# Design review: a minibinder against a DUF1540 domain-containing protein

The target is a DUF1540 domain-containing protein from Eubacteriales.

Target sequence: MSNVMCGATNCSYNQGHVCCANTIKVGGKAATSEESTCCASFLNRAVYSNLAEYTSMRGTSKEILCNVATCNYNSADHCSLDEIEVGGSSQTSFYTETDCLSFDKLS

Starting binder sequence: DTYRIPQRITINRETMKITDVEFLEEPEVPINDEDVFEVHQQLLAAIGDRDSAEVTVIRNGFRYVATATRISDDTFNVLIIMRPN

All structures and binding outcomes here are computational predictions; none comes from an assay.

## Round 1: isoleucine in place of Thr19, leucine in place of His40, arginine in place of Gln42

Thr19, in the binder's second strand, rests against target Tyr54. In the binder's first helix, His40 packs against and hydrogen-bonds to target Tyr48, while Gln42 makes no lasting contact.

The verdict on these substitutions is reduced predicted binding, so the starting design remains the incumbent. The variant cannot be placed reliably on the target. Leucine cannot supply histidine's hydrogen bond, a plausible cost, though its effect is not isolated.

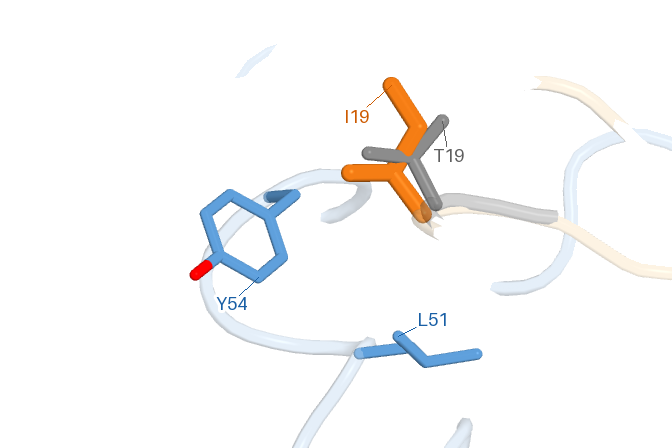
Isoleucine (orange) in place of Thr19 (gray), with target Leu51 and Tyr54 (blue). Each close-up shows one of several predicted models, with close polar atoms joined by dashes; a bond that most other predictions lack is treated as absent in the text.

## Round 2: methionine in place of Glu26

Binder Glu26 sits in a loop, lying against target Gly27 and hydrogen-bonding to the Gly28 backbone.

Introducing methionine keeps predicted affinity about the same, and the incumbent stays. Met26 loses the hydrogen bond but packs against target Val26 and Gly27, so nonpolar contact may offset the polar loss.

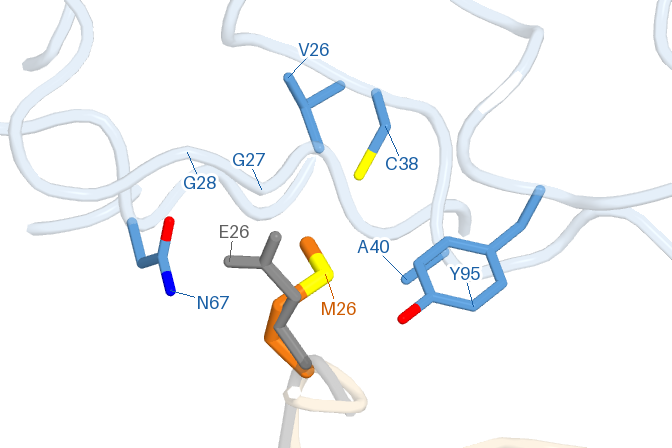
Methionine in place of Glu26, with target residues including Val26, Gly27 and Gly28.

## Round 3: glutamine in place of Phe23

Phe23, in the binder's second strand, only grazes target Lys25, Ala40 and Leu43.

The glutamine variant outperforms the incumbent in the predictions and replaces it. Gln23 grazes the same residues, and binder Ile18 loses its packing against target Tyr48, so the contacts do not explain the gain. A polar side chain may suit this loosely packed site better than a large ring.

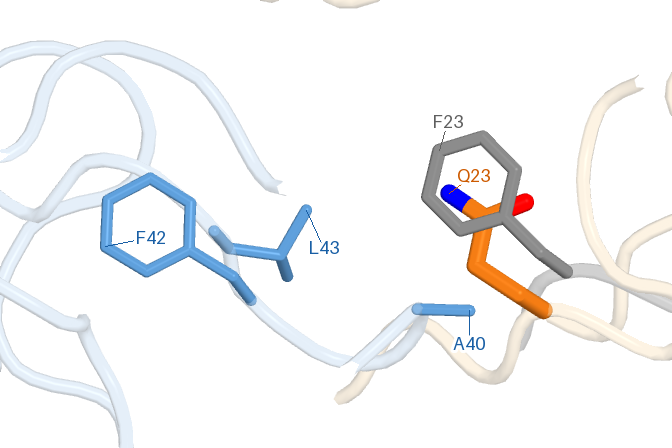
Glutamine in place of Phe23, with target Ala40, Phe42 and Leu43.

## Round 4: phenylalanine in place of Gln23, serine in place of Val36, tyrosine in place of Phe37

The binder's lightly engaged position 23 reverts to its starting residue. In the first helix, Val36 brushes target Tyr48, while Phe37 packs against target Val47 and Tyr48 and hydrogen-bonds to the latter through its backbone.

At a quick look, the set seems neutral for predicted binding, and it is not kept. Phe23 meets target Leu43, Ser36 hydrogen-bonds to Tyr48, and Tyr37 preserves the old contacts. Binder Asp33 gains packing against Tyr48, but binder Val29 loses its backbone hydrogen bond to target Tyr95. Gains and losses may cancel.

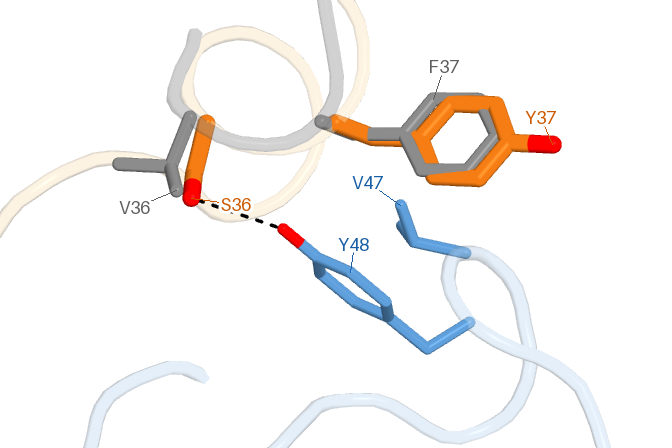
Tyrosine in place of Phe37 and serine in place of Val36, with target Val47 and Tyr48.

## Round 5: valine in place of Ile18, isoleucine in place of Leu24, leucine in place of Ala46

In the binder's loops, Ile18 skims target Tyr48 and Leu51, and Leu24 skims target Lys25. Its helical Ala46 has no stable contact.

Following these substitutions, the complex shows impaired predicted binding, and the incumbent stands. Val18 packs against Tyr48, Ile24 still skims Lys25, and Leu46 stays unengaged. Nothing in these contacts accounts for the decline.

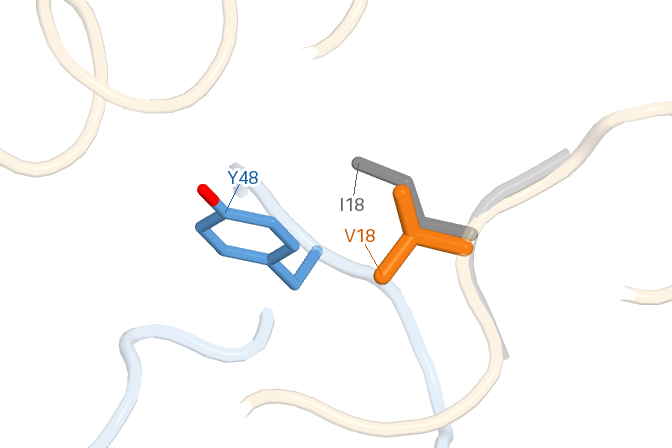
Valine in place of Ile18, with target Tyr48.

## Round 6: serine in place of Thr19, glutamate in place of Asp20, arginine in place of Glu26

On the binder's second strand, Thr19 touches target Tyr54 and Asp20 hydrogen-bonds to target Tyr13. The incumbent's Glu26 lies against target Gly27 and Ala40, with hydrogen bonds to Asn67 and the Gly28 backbone.

The verdict on this set is sharply reduced predicted binding, and it is dropped. No dependable bound arrangement emerges. Arginine reverses the charge at position 26 and replaces a hydrogen-bond acceptor with a bulky donor, making it a suspect, though the other substitutions may contribute.

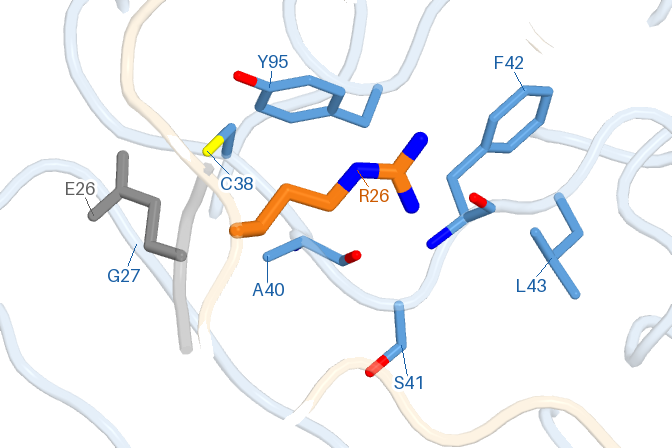
Arginine in place of Glu26, overlaid on the earlier design's pose, with target residues including Gly27, Ala40 and Tyr95.

## Round 7: valine in place of Pro27, serine in place of Phe37

The binder's loop residue Pro27 packs against target Tyr95 and makes a backbone hydrogen bond to it. Binder Phe37 covers target Val47 and Tyr48.

Introducing this pair greatly lowers predicted affinity, so neither is kept. The binder's position becomes uncertain. Valine lacks proline's backbone constraint and serine lacks the aromatic surface, so either contact patch could be failing.

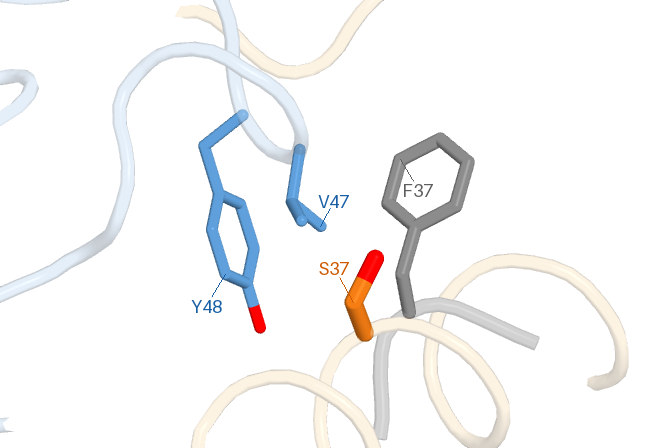
Serine in place of Phe37, with target Val47 and Tyr48.

## Round 8: asparagine in place of Gln23, phenylalanine in place of Leu24

Both binder residues lightly touch target Lys25 where the second strand gives way to a loop, and Gln23 also brushes target Ala40 and Leu43.

The pair underperforms the incumbent in the predictions and is set aside. Asn23 gains a backbone hydrogen bond to Lys25, while Phe24 remains marginal. The loss is unexplained, and shows that an added hydrogen bond need not improve a design.

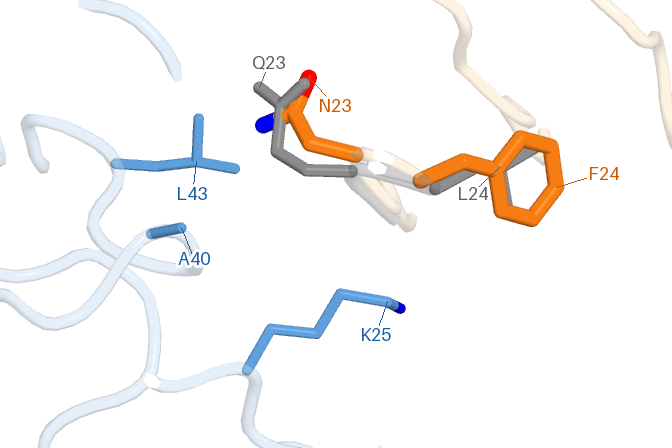
Asparagine in place of Gln23 and phenylalanine in place of Leu24, with target Lys25, Ala40 and Leu43.

## Round 9: leucine in place of Glu26, valine in place of Phe37

Binder Glu26 hydrogen-bonds to target Gly28 and Asn67, and binder Phe37 lies against target Val47 and Tyr48.

On a quick pass, the pair seems to hurt predicted binding badly, and the incumbent holds. The modelled complex is too uncertain to assign contacts. Leucine's side chain cannot hydrogen-bond, and valine is short and less favorable in a helix; either could be responsible.

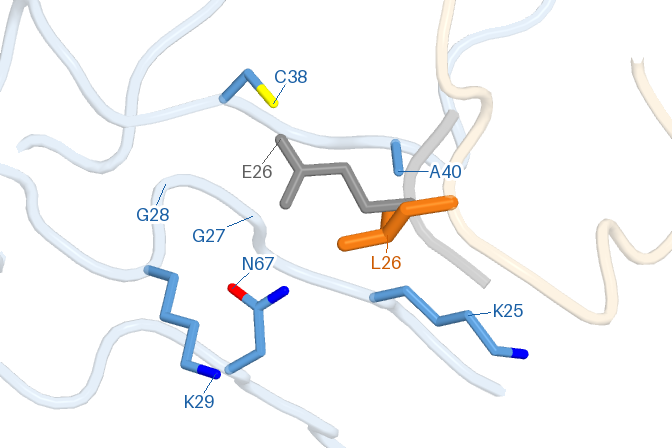
Leucine in place of Glu26, with target residues including Gly27, Gly28 and Asn67.

## Round 10: aspartate in place of Asn12, histidine in place of Phe37, threonine in place of Val65

Of these binder residues, only Phe37 steadily engages the target, at Val47 and Tyr48. Asn12 lies in a loop and Val65 in the fourth strand.

Following these substitutions, the complex shows essentially unchanged predicted binding, and the incumbent remains. His37 retains the packing and the backbone hydrogen bond. Together with tyrosine in round 4, this suggests that a flat ring matters more here than strong hydrophobicity.

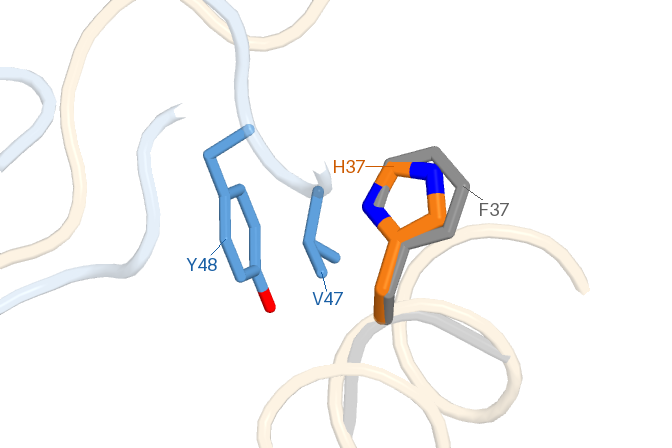
Histidine in place of Phe37, with target Val47 and Tyr48.

## Round 11: isoleucine in place of Pro27

Binder Pro27, which both packs against and hydrogen-bonds to target Tyr95, now changes alone.

The verdict on isoleucine is greatly reduced predicted binding, so proline stays. The variant has no reliable placement. As in round 7, a hydrophobic replacement does not suffice, suggesting that proline's ring shapes the loop to meet Tyr95.

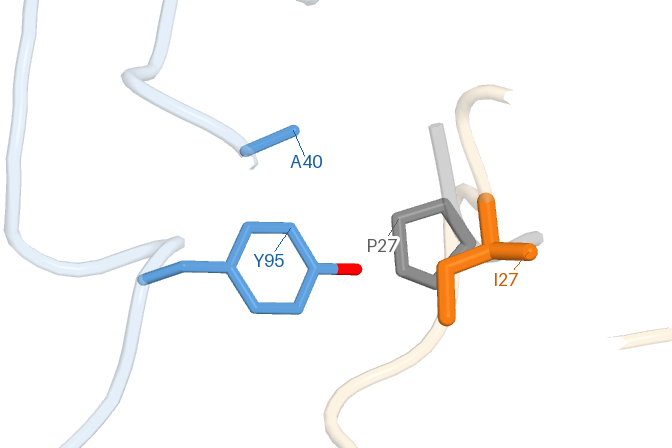
Isoleucine in place of Pro27, overlaid on the earlier design's pose, with target Ala40 and Tyr95.

## Round 12: isoleucine in place of Thr19

This substitution from round 1 returns by itself, at the binder strand position touching target Tyr54.

Introducing isoleucine leaves predicted affinity about level, and the incumbent is unchanged. Ile19 still meets Tyr54, and binder Leu24 gains a backbone hydrogen bond to target Lys25. The threonine hydroxyl appears dispensable, which shifts suspicion for round 1 toward Leu40 or Arg42.

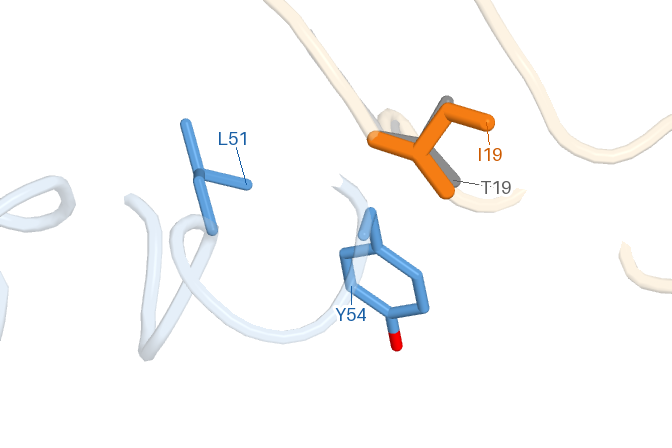
Isoleucine in place of Thr19, with target Leu51 and Tyr54.

## Round 13: isoleucine in place of Thr19, tyrosine in place of Asp33, leucine in place of Val36

Binder Thr19 contacts target Tyr54. In the first helix, Asp33 packs against target Asn44 and Val47 and hydrogen-bonds to the Asn44 backbone, while Val36 scarcely reaches target Tyr48.

This set outperforms the incumbent in predicted binding, and all three substitutions carry forward. Tyr33 spreads over target Phe42, Leu43, Asn44, Val47 and Phe94, hydrogen-bonding to the backbones of Phe42 and Tyr95. Leu36 packs against Tyr48, and Ile19 keeps its Tyr54 contact. Since Ile19 alone is neutral, fuller packing by the helix probably explains the gain, though Tyr33 and Leu36 cannot be credited separately.

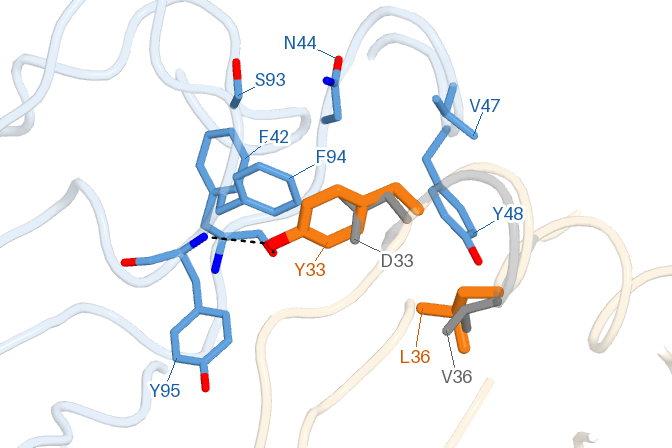
Tyrosine in place of Asp33 and leucine in place of Val36, with target residues including Phe42, Asn44, Val47, Tyr48 and Tyr95.

## Round 14: tyrosine in place of Glu22

Glu22, on the binder's second strand, makes glancing contact with target Thr23.

At first pass, tyrosine seems to hurt predicted binding, and it is not adopted. Tyr22 packs against Thr23, so the contacts offer no clear cause. A charged, well-solvated residue may simply suit this peripheral site better.

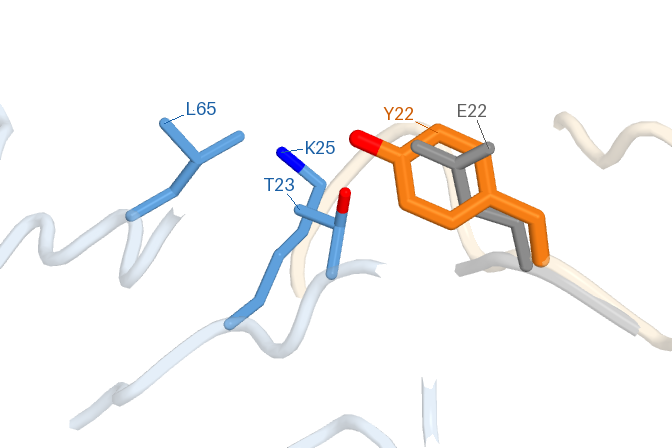
Tyrosine in place of Glu22, with target Thr23, Lys25 and Leu65.

## Round 15: arginine in place of Glu26

Binder Glu26 still lies against target Gly27 and Ala40 and hydrogen-bonds to Gly28 and Asn67. This time arginine arrives alone.

Following the substitution, the complex shows severely impaired predicted binding, and glutamate stays. No trustworthy pose remains, so arginine could by itself account for round 6. Because methionine is tolerated in round 2, positive charge or bulk is a likelier cause than lost hydrogen bonding alone.

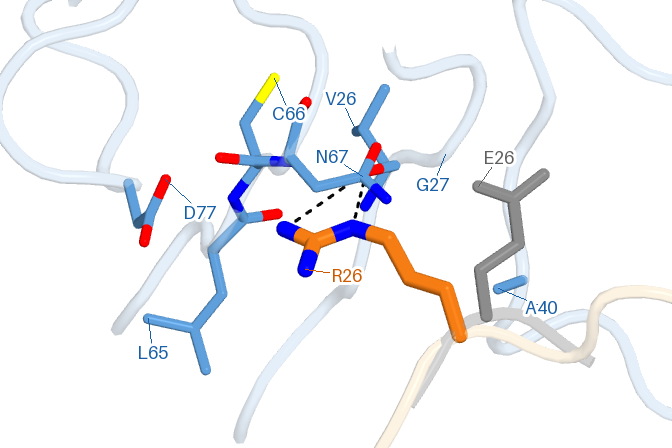
Arginine in place of Glu26, with target residues including Gly27, Ala40 and Asn67.

## Round 16: alanine in place of Val29, glycine in place of Ala66

The binder's loop residue Val29 hydrogen-bonds through its backbone to target Tyr95. Ala66, in its fourth strand, has no persistent target contact.

The verdict on this pair is improved predicted binding, and the variant becomes the incumbent. Ala29 keeps the backbone bond, and Gly66 stays off the interface. Binder Gln23 now packs against target Ala40, while binder Tyr33 loses its hydrogen bond to target Phe42. Smaller side chains may let the binder settle differently, but neither substitution is isolated.

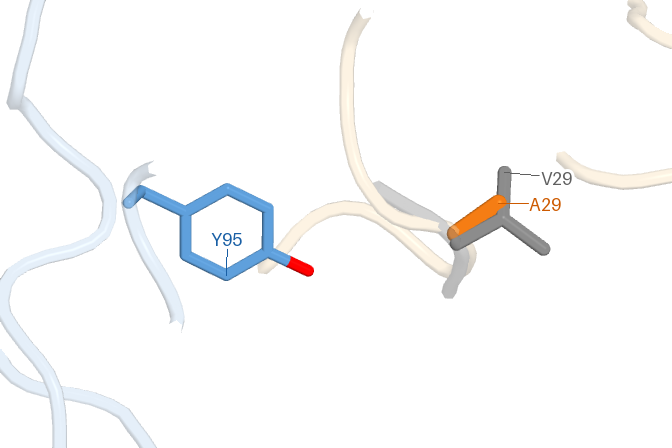
Alanine in place of Val29, with target Tyr95.

## Round 17: glutamine in place of Val21, histidine in place of Gln23, leucine in place of Tyr33

On the binder's second strand, Val21 packs against target Leu43 and Tyr48 and makes a backbone hydrogen bond to Tyr13, while Gln23 meets target Ala40. Binder Tyr33 covers target Phe42, Leu43, Asn44 and Val47 and hydrogen-bonds to the Tyr95 backbone.

Introducing these substitutions lowers predicted affinity steeply, and the incumbent is retained. The variant's contacts cannot be assigned with confidence. Polar glutamine at a hydrophobic contact and the loss of tyrosine's ring and hydroxyl are plausible causes, and histidine may also contribute.

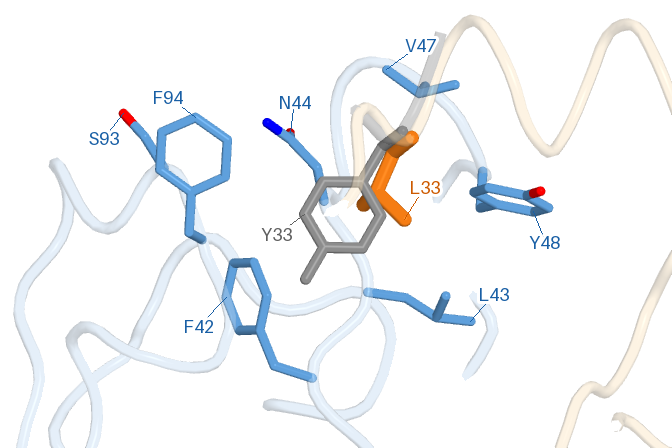
Leucine in place of Tyr33, overlaid on the earlier design's pose, with target residues including Phe42, Leu43, Asn44 and Val47.

## The resulting design and what the target favors

The best design comes from round 16, with predicted binding far better than that of the start. It carries isoleucine in place of Thr19, glutamine in place of Phe23, alanine in place of Val29, tyrosine in place of Asp33, leucine in place of Val36 and glycine in place of Ala66. Its interface is modelled with confidence.

Final binder sequence: DTYRIPQRITINRETMKIIDVEQLEEPEAPINYEDLFEVHQQLLAAIGDRDSAEVTVIRNGFRYVGTATRISDDTFNVLIIMRPN

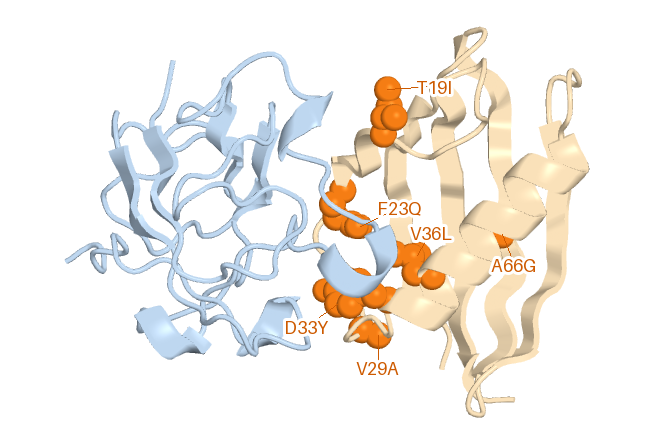
The whole final complex, with the target in pale blue, the binder in pale orange and side chains that differ from the start as orange spheres.

The predictions favor a binder helix that surrounds target Tyr48, using Leu36, His40 and a ring at position 37, where phenylalanine, tyrosine and histidine all appear acceptable. Tyrosine at 33, favored together with Leu36, extends the packing over target Phe42 to Asn44.

In the binder's loop, they favor Pro27 against target Tyr95, supported by Ile31 and the Ala29 backbone. Position 26 suits glutamate near target Gly28 and Asn67, with methionine tolerated in the starting design. Along the strand, the favored design pairs Asp20 and the Val21 backbone with target Tyr13, and sets the nonpolar Val21 side chain against target Leu43 and Tyr48. Threonine or isoleucine serves at 19, and glutamine is preferred at 23.

The predictions argue most directly against arginine at 26, isoleucine at 27 and, less severely, tyrosine at 22. Small side chains at 37, glutamine at 21 and leucine at 33 or 40 also look risky, though each is seen only alongside other substitutions.